# Designing a minibinder for a DUF4376 domain-containing protein

The target is a DUF4376 domain-containing protein from Pseudomonadota.

Target sequence: MPYFQDTSGRLHFLSEDDIANGGESFLPSGCTSITDAEAEAIENPPLTLSESRKLQDAMIDAAYVVAAQMDVSYSTAAGVTKTYQADCGGSTGLDSQSVLLKAVTGYDLAAAVPSGFTWKSADNTLVAFTLDDLKGLYAAMLEQGRVAFAKRAALKAEIAAATTIEGVQAITWG

Starting binder: MASDSLLSRFIRLAREFLRRVLGSEKKPSHSGFRLRNGPRRYDKIAEAIAEIAREVLREFRAERRDDDDQKPNQ

The two are predicted to dock like this:
């Protein structure tokens, strides 16, 4: 399909019908006919190595955000194993990590949780929790974040060291 | 039902997005003229990748709806 490029680099498209009806006379002065492949390269220029690194860094950063907020498995002292939501961020302080931190710090001041205290798992099951269980769950969430952050750093170093676009694009979180 | 890891789902969706945006196949519009400005293209793509991550997390949380489940007992 016929594409034309004007002197400012802008693409113009004329259908075969347009050309048959003299449509080229309406193009800006100085337009040159280009191939479909040339038009594609203008519309979607090949990435440079530097651009490829920046996009791959963005992929790794986004994967880190997901990895740091995956549900966390925890086994209570009573032997109940469940998963727990570990979302973070947001302005309300009602995310799972913020709520858990408030519970840990508040009940640590009291040196105990209330009688019959429970914490809700990701499947909405109420699980009996001690203060040590709250601390253990929070520590598990911190460890997940630490491991994810270390992996992010390692993958970014690999991206920075890669010397080809194909090499950069092969560096993935999984 | 067993599901893909949340992370694997993100990686798959983000790769598909990149394939479409950096695209090997395109249909031209018969009436469309398109201009490209080079220096900001990757920034917009990077922002979209971050939004895919947020959407994946949002959908994951929505599948297990109970908005009061992370508060201490009353």
């Amino acid at each position: 399909m016929p594409y034309f490029q004007d002197t400012s680099g802008r693409l113009h498209f004329l259908s075969e019908d347009d050309i048959a009806n003299g449509g080229e006379s309406f193009l800006p002065s100085g337009c040159t006919s280009i191939t479909d492949a040339e038009a594609e390269a203008i519309e979607n220029p090949p990435l440079t190595l530097s651009e490829s690194r920046k996009l791959q860094d963005a992929m790794i950063d986004a994967a880190y955000v997901v990895a740091a907020q995956m549900d966390v498995s925890y086994s209570t002292a009573a032997g109940v194993t469940k998963t727990y939501q570990a979302d973070c961020g947001g302005s309300t302080g009602l995310d799972s990590q913020s709520v858990l931190l408030k519970a840990v710090t508040g009940y640590d001041l009291a040196a105990a949780v209330p009688s019959g205290f429970t914490w809700k798992s990701a499947d909405n099951t109420l699980v009996a929790f001690t203060l040590d269980d709250l601390k253990g769950l929070y520590a598990a969430m911190l460890e997940q974040g630490r491991v994810a952050f270390a992996k992010r750093a390692a993958l970014k170093a690999e991206i920075a060291a890669a010397t080809t676009i194909e090499g950069v694009q092969a560096i993935t979180w999984g | 039902m067993a599901s893909d890891s949340l992370l694997s789902r993100f990686i798959r969706l983000a790769r598909e997005f990149l394939r479409r945006v950096l695209g090997s196949e395109k249909k031209p519009s018969h009436s469309g003229f398109r201009l490209r400005n080079g220096p900001r293209r990757y920034d917009k793509i990077a922002e979209a990748i971050a939004e895919i991550a947020r959407e994946v997390l949002r959908e994951f949380r929505a599948e297990r709806r109970d908005d009061d489940d992370q508060k201490p007992n009353q």

All structures and binding effects here are predicted by computation; none comes from a laboratory measurement.

## Trial 1

What does L6F do in the binder's first helix?

Prediction: It is expected to hurt badly. L6 rests against target V66, whereas the F6 variant has no reliable placement on the target. The rigid ring may be too bulky here. The starting sequence remains the working design.

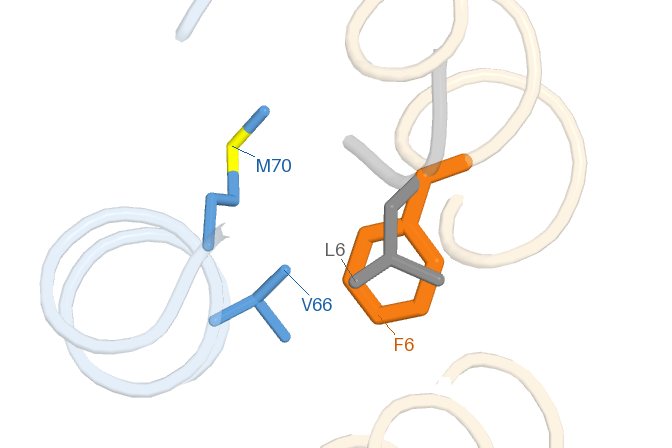
L6F near target V66 and M70, with the old side chain gray, the new one orange and target residues blue. Dashes in these pictures mark polar contacts in a single prediction; some don't hold up in repeat predictions, and the text doesn't count them.

## Trial 2

How do H30R, in the central loop, and A46I, in the second helix, fare together?

Prediction: The pair is expected to help. Binder residue 30 lies against target F13 either way. A46 only grazes target L55 and A58, while I46 nestles against both and K54. Isoleucine plausibly fills spare room, though neither substitution is tested alone. Binder Y42 loses its hold on target K54, but both substitutions enter the working design.

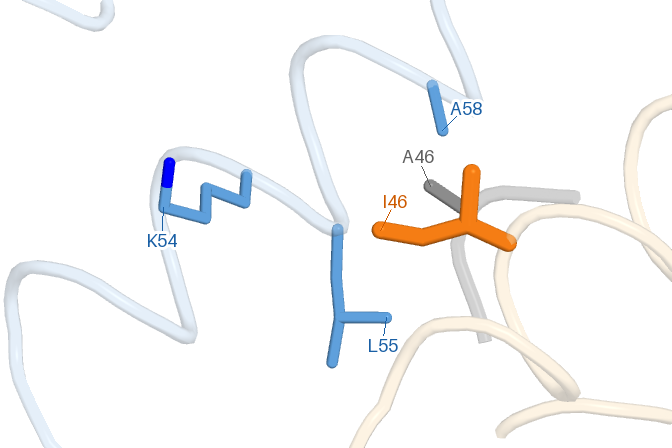
A46I beside target K54, L55 and A58.

## Trial 3

What happens with A53G, midway along the second helix?

Prediction: This is expected to hurt severely. The methyl group of A53 meets target A62; without it, no dependable complex emerges. Glycine probably both leaves a gap and loosens the helix. A53 stays.

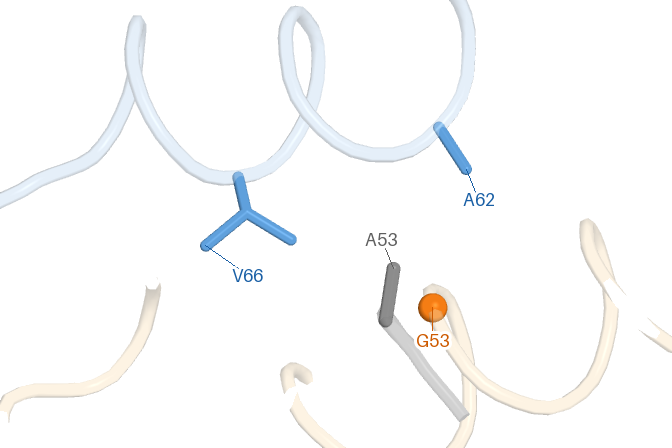
A53G with target A62 and V66.

## Trial 4

How does the binder's tail respond to P72R?

Prediction: The substitution is expected to hurt. P72 leans on target V99, but R72 finds no lasting partner, and binder K71 takes over that contact. The tail appears to shift, although the contacts do not establish why this costs anything. The working design is unchanged.

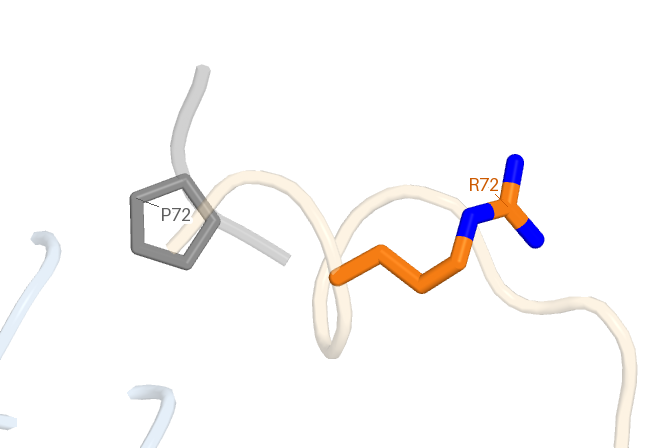
P72R, with the old binder overlaid on the new pose and no target residue close enough to draw.

## Trial 5

What comes of L7M in the first helix?

Prediction: Methionine is expected to help, and it joins the working design. Like leucine, it touches target A63, V66, A67 and W173. The contact with target M70 disappears, as does a hydrogen bond from binder R15 to target T172, so the contacts do not explain the gain. A flexible, unbranched chain may simply fit this nonpolar patch better.

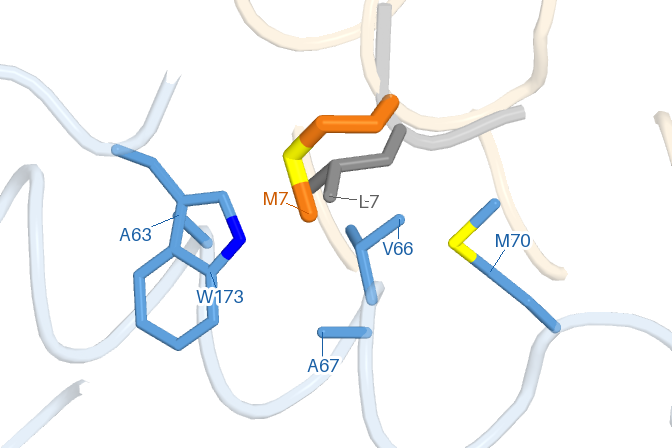
L7M among target A63, V66, A67, M70 and W173.

## Trial 6

What follows from S31R and R34S in the central loop, plus A62E in the second helix?

Prediction: Together they are expected to make little difference. Binder positions 31 and 62 have no steady partner before or after. R34 brushes target L11 and H12, while S34 lies against target R10. These positions seem peripheral, and none of the substitutions is kept.

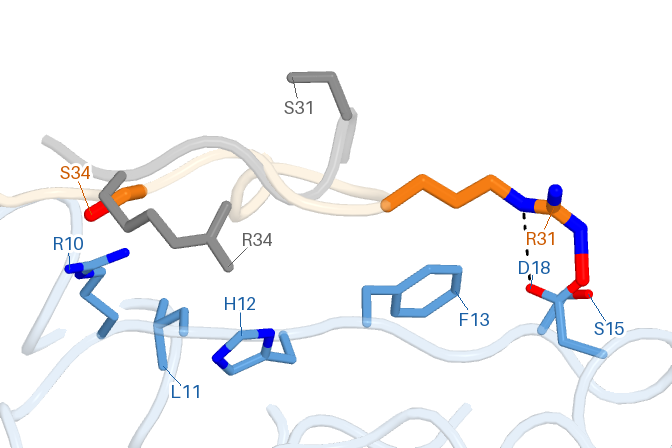
R34S and S31R near target R10, L11, H12 and F13.

## Trial 7

How does the design fare with R30E and L35H in the central loop and R64Y in the second helix?

Prediction: The set is expected to hurt, and it is dropped. E30 only skims target F13, where R30 sits firmly, and binder residue 35 remains unengaged. Y64 gives up arginine's salt bridge to target D71 for faint contact with target A122 and N124. Losing that charge pair is a plausible cause, but binder P28 also loses its contacts with target Y3, A39 and E40.

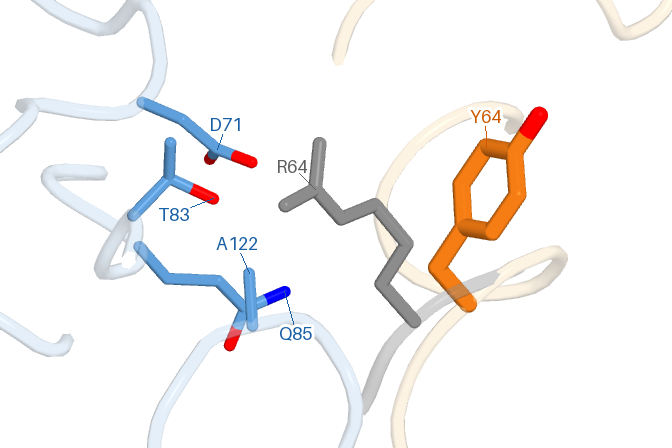
R64Y with target D71, T83, Q85 and A122.

## Trial 8

What is the effect of R61K in the second helix with Q70N in the tail?

Prediction: Binding is expected to stay about the same. K61 preserves arginine's salt bridge to target D87, suggesting that either positive side chain serves. Q70 scarcely reaches target K120, and N70 has no regular contact. The working design keeps R61 and Q70.

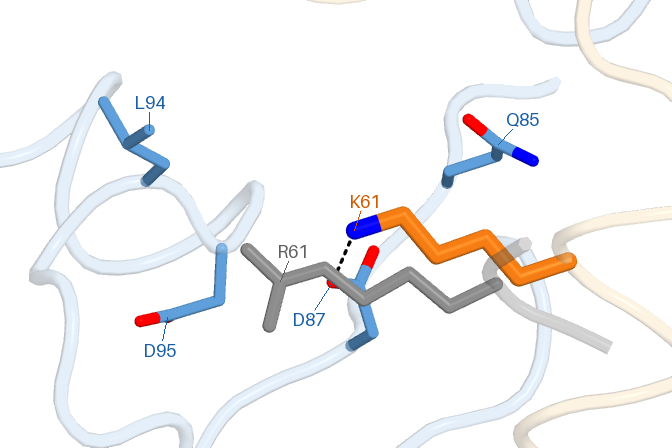
R61K near target Q85, D87, L94 and D95.

## Trial 9

What do M7L and L18I do to the first helix?

Prediction: They are expected to hurt greatly, and both are discarded. M7 sits on the target patch around V66 and L18 on target M59, but the variant cannot be placed with confidence. Since L7 is tolerated in the otherwise identical design from trial 2, suspicion falls on I18. Branching next to the backbone may suit the helix or the M59 contact poorly.

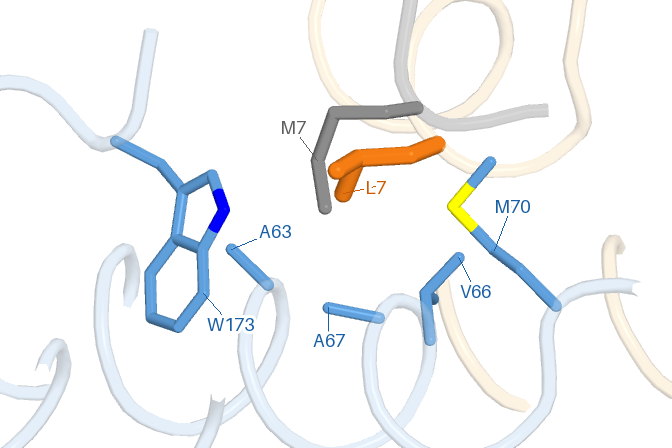
M7L among target A63, V66, A67, M70 and W173.

## Trial 10

Where do Y42N and R64D in the second helix, with Q70R in the tail, leave the design?

Prediction: The combination is expected to hurt substantially. N42 retains tyrosine's contact with target E51 and adds L55, while binder residue 70 stays marginal. D64 loses the salt bridge to target D71 and merely brushes target Q85. Replacing a positive charge with a negative one near D71 is a likely, though not isolated, cause. Nothing is carried forward.

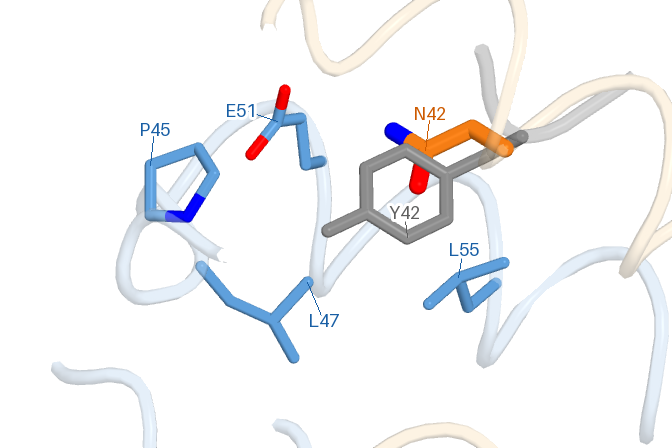
Y42N with target P45, L47, E51 and L55.

## Trial 11

How do L18Y in the first helix and Q74I at the binder's C-terminus fare?

Prediction: This pair is expected to hurt and is set aside. Y18 trades leucine's contact with target M59 for one with L55 and a hydrogen bond to target Q169. I74 settles against target K102, where glutamine has only glancing contacts elsewhere. The new interactions may not repay the lost nonpolar fit at M59, and binder L57 also leaves target V65.

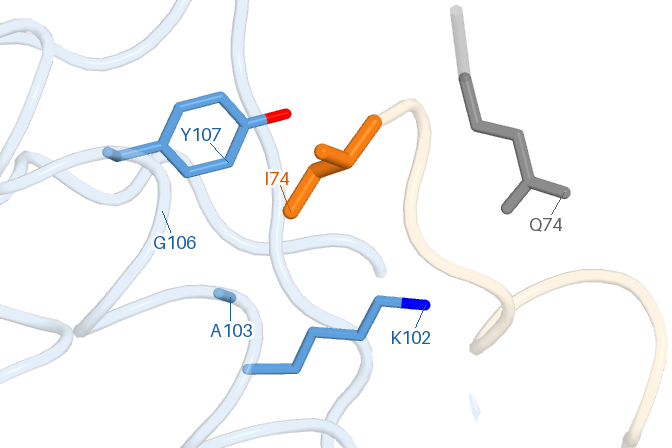
Q74I near target K102, A103, G106 and Y107, with the old binder overlaid on the new pose.

## Trial 12

What happens when I45L and I46V are made side by side in the second helix?

Prediction: They are expected to hurt considerably. L45 largely withdraws from target L55, and the shorter V46 keeps target A58 but loses K54. Binder L18 and I49 now reach target L55, while binder S29 loses backbone hydrogen bonds to target Y3 and E43. Side-chain shape seems to matter here as well as hydrophobicity. Both isoleucines stay.

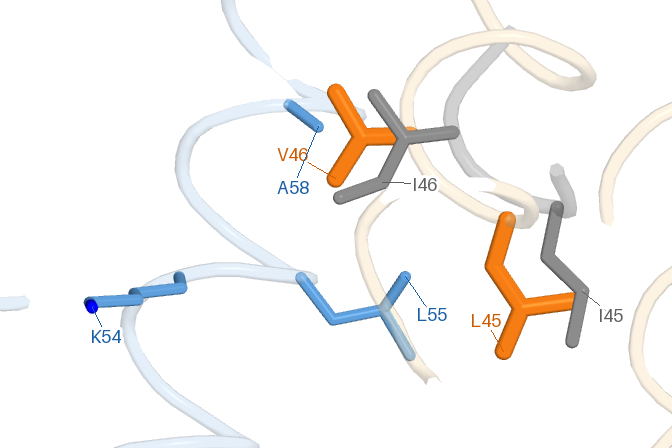
I46V and I45L beside target K54, L55 and A58.

## Trial 13

What results from K26R and R30K in the central loop, with R41A in the second helix?

Prediction: The net effect is expected to be negligible. R26 gains a hydrogen bond to target N44, while K30 loosens the contact with target F13. A41 forfeits arginine's salt bridge to target E51 and hydrogen bond to the backbone of target P45. Binder Y42 and R40, respectively, form hydrogen bonds to those partners, which may compensate. The working design stands.

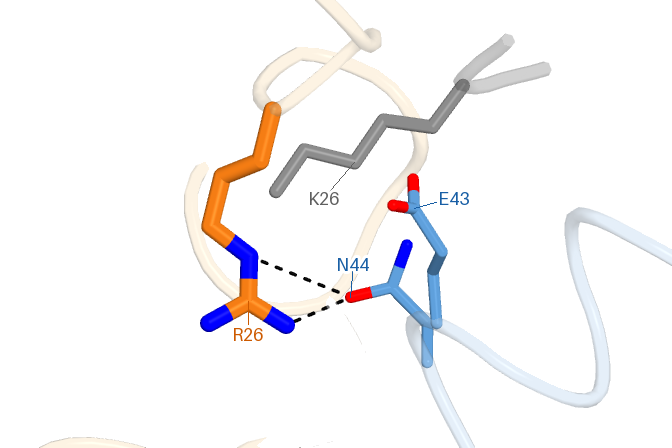
K26R near target E43 and N44, with the old binder overlaid on the new pose.

## Trial 14

What does F10L in the first helix do alongside R65F and D69E in the tail?

Prediction: The group is expected to hurt heavily, leaving no trustworthy pose. In the working design, F10 covers target A62, A63 and V66, R65 bonds to target D87 and S96, and D69 is barely engaged. Losing either the broad ring or the R65 charge could be responsible. All are left behind.

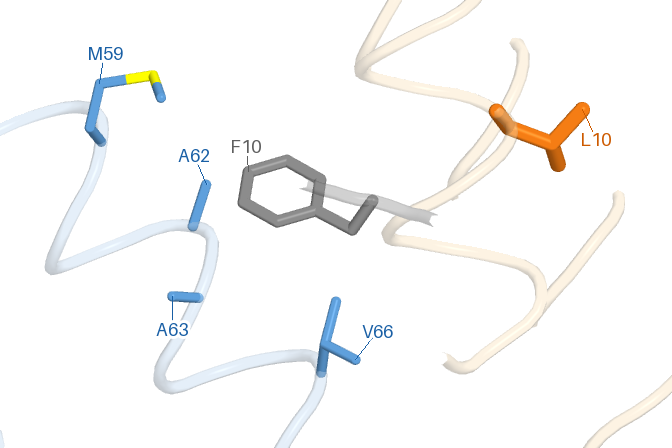
F10L near target M59, A62, A63 and V66, with the variant overlaid on the earlier design's pose.

## Trial 15

How do F10I and I11V in the first helix combine with G32S in the central loop?

Prediction: They are expected to hurt sharply and are not kept. I11 only grazes target W173 and G174, and G32 target F13, whereas F10 is well seated. The variant finds no convincing position. Neither replacement of F10 is tested alone, but both results suggest that its ring suits the shallow surface formed by the target's alanines.

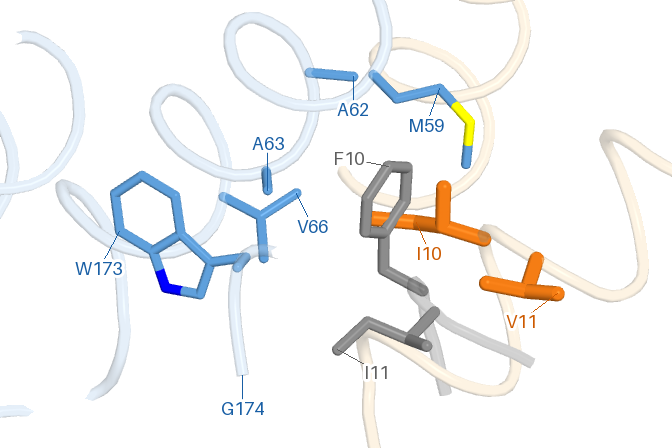
F10I and I11V with target M59, A62, A63, V66, W173 and G174.

## Trial 16

What is the effect of R15F in the first helix and S24Q in the central loop?

Prediction: These are expected to hurt a great deal, with no reliable complex remaining. R15 lightly touches target M59 and T172, and S24 target E40. Such weak contacts do not account for so large a loss. The working design retains both original residues.

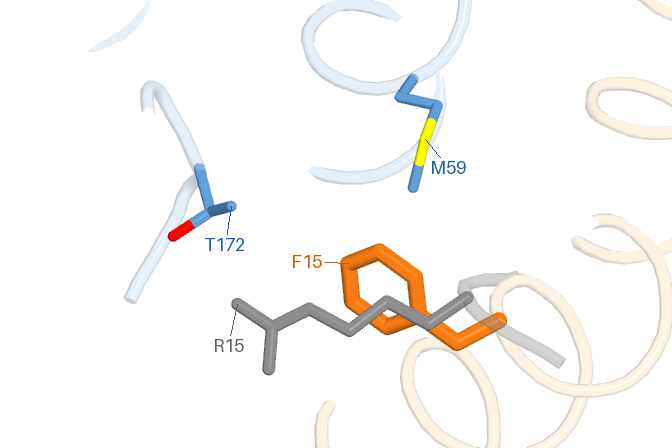
R15F near target M59 and T172.

## Trial 17

What comes of I11L in the first helix, Y42L in the second and P72R in the tail?

Prediction: The combination is expected to help and becomes the working design. L11, like isoleucine, only skims target W173 and G174. R72 brushes target V99 and W119, where proline by now has no steady contact. L42 extends tyrosine's contact with target E51 to K54 and L55, plausibly fitting against leucine and the carbon portions of the charged side chains. Binder M7 also reaches target M70, though binder I45 leaves L55. No substitution can take sole credit, and P72R alone is unfavorable in trial 4.

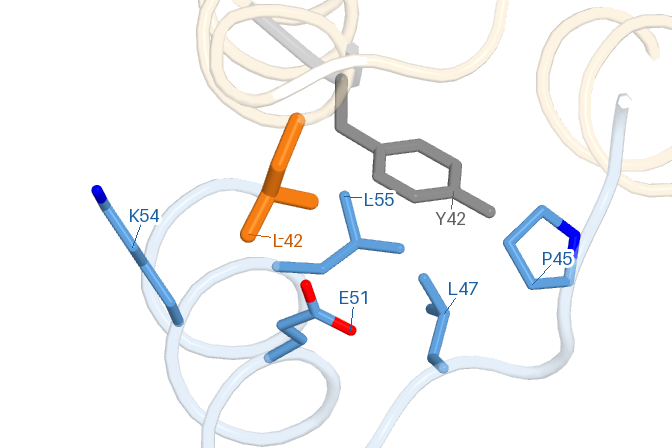
Y42L with target P45, L47, E51, K54 and L55.

## The resulting design

The best design overall carries L7M, I11L, H30R, Y42L, A46I and P72R. It is predicted to bind far better than the start, with a confidently modelled interface.

Final binder: MASDSLMSRFLRLAREFLRRVLGSEKKPSRSGFRLRNGPRRLDKIIEAIAEIAREVLREFRAERRDDDDQKRNQ

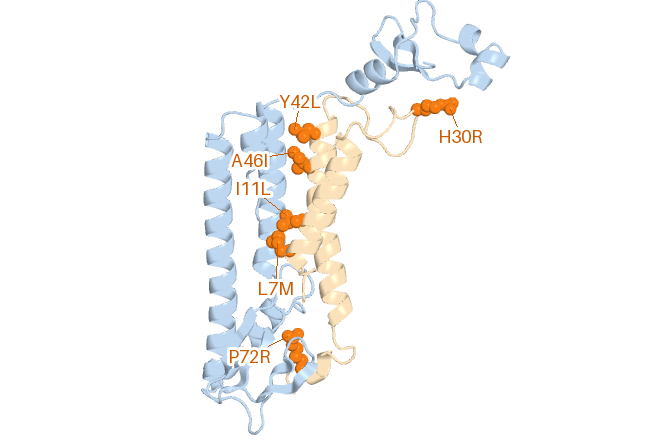
The final complex, with the target pale blue, the binder pale orange and side chains that differ from the start as orange spheres.

## What this target wants

The predictions favor closely fitted nonpolar side chains along the target helix running from E51 to Q69. From the binder's first helix, L6, M7 and aromatic F10 cover the patch around target A63 and V66, while A14 and L18 meet M59. From the second, L42 and I46 fit against target K54 and L55, I49 against M59, small A53 against A62, and L57 against V65 and V66.

At the edge, the predictions favor positive charges facing the target's acidic residues: arginine at binder position 64 for D71, and arginine or lysine at 61 for D87. The central loop adds backbone hydrogen bonds to target Y3, E43 and N44, and appears to tolerate some side-chain changes.

The clearest things to avoid are phenylalanine at binder position 6 and glycine at 53. Combined substitutions also argue, less directly, against replacing F10 or L18, reshaping I45 and I46, removing the charge at 64, or pairing R15F with S24Q.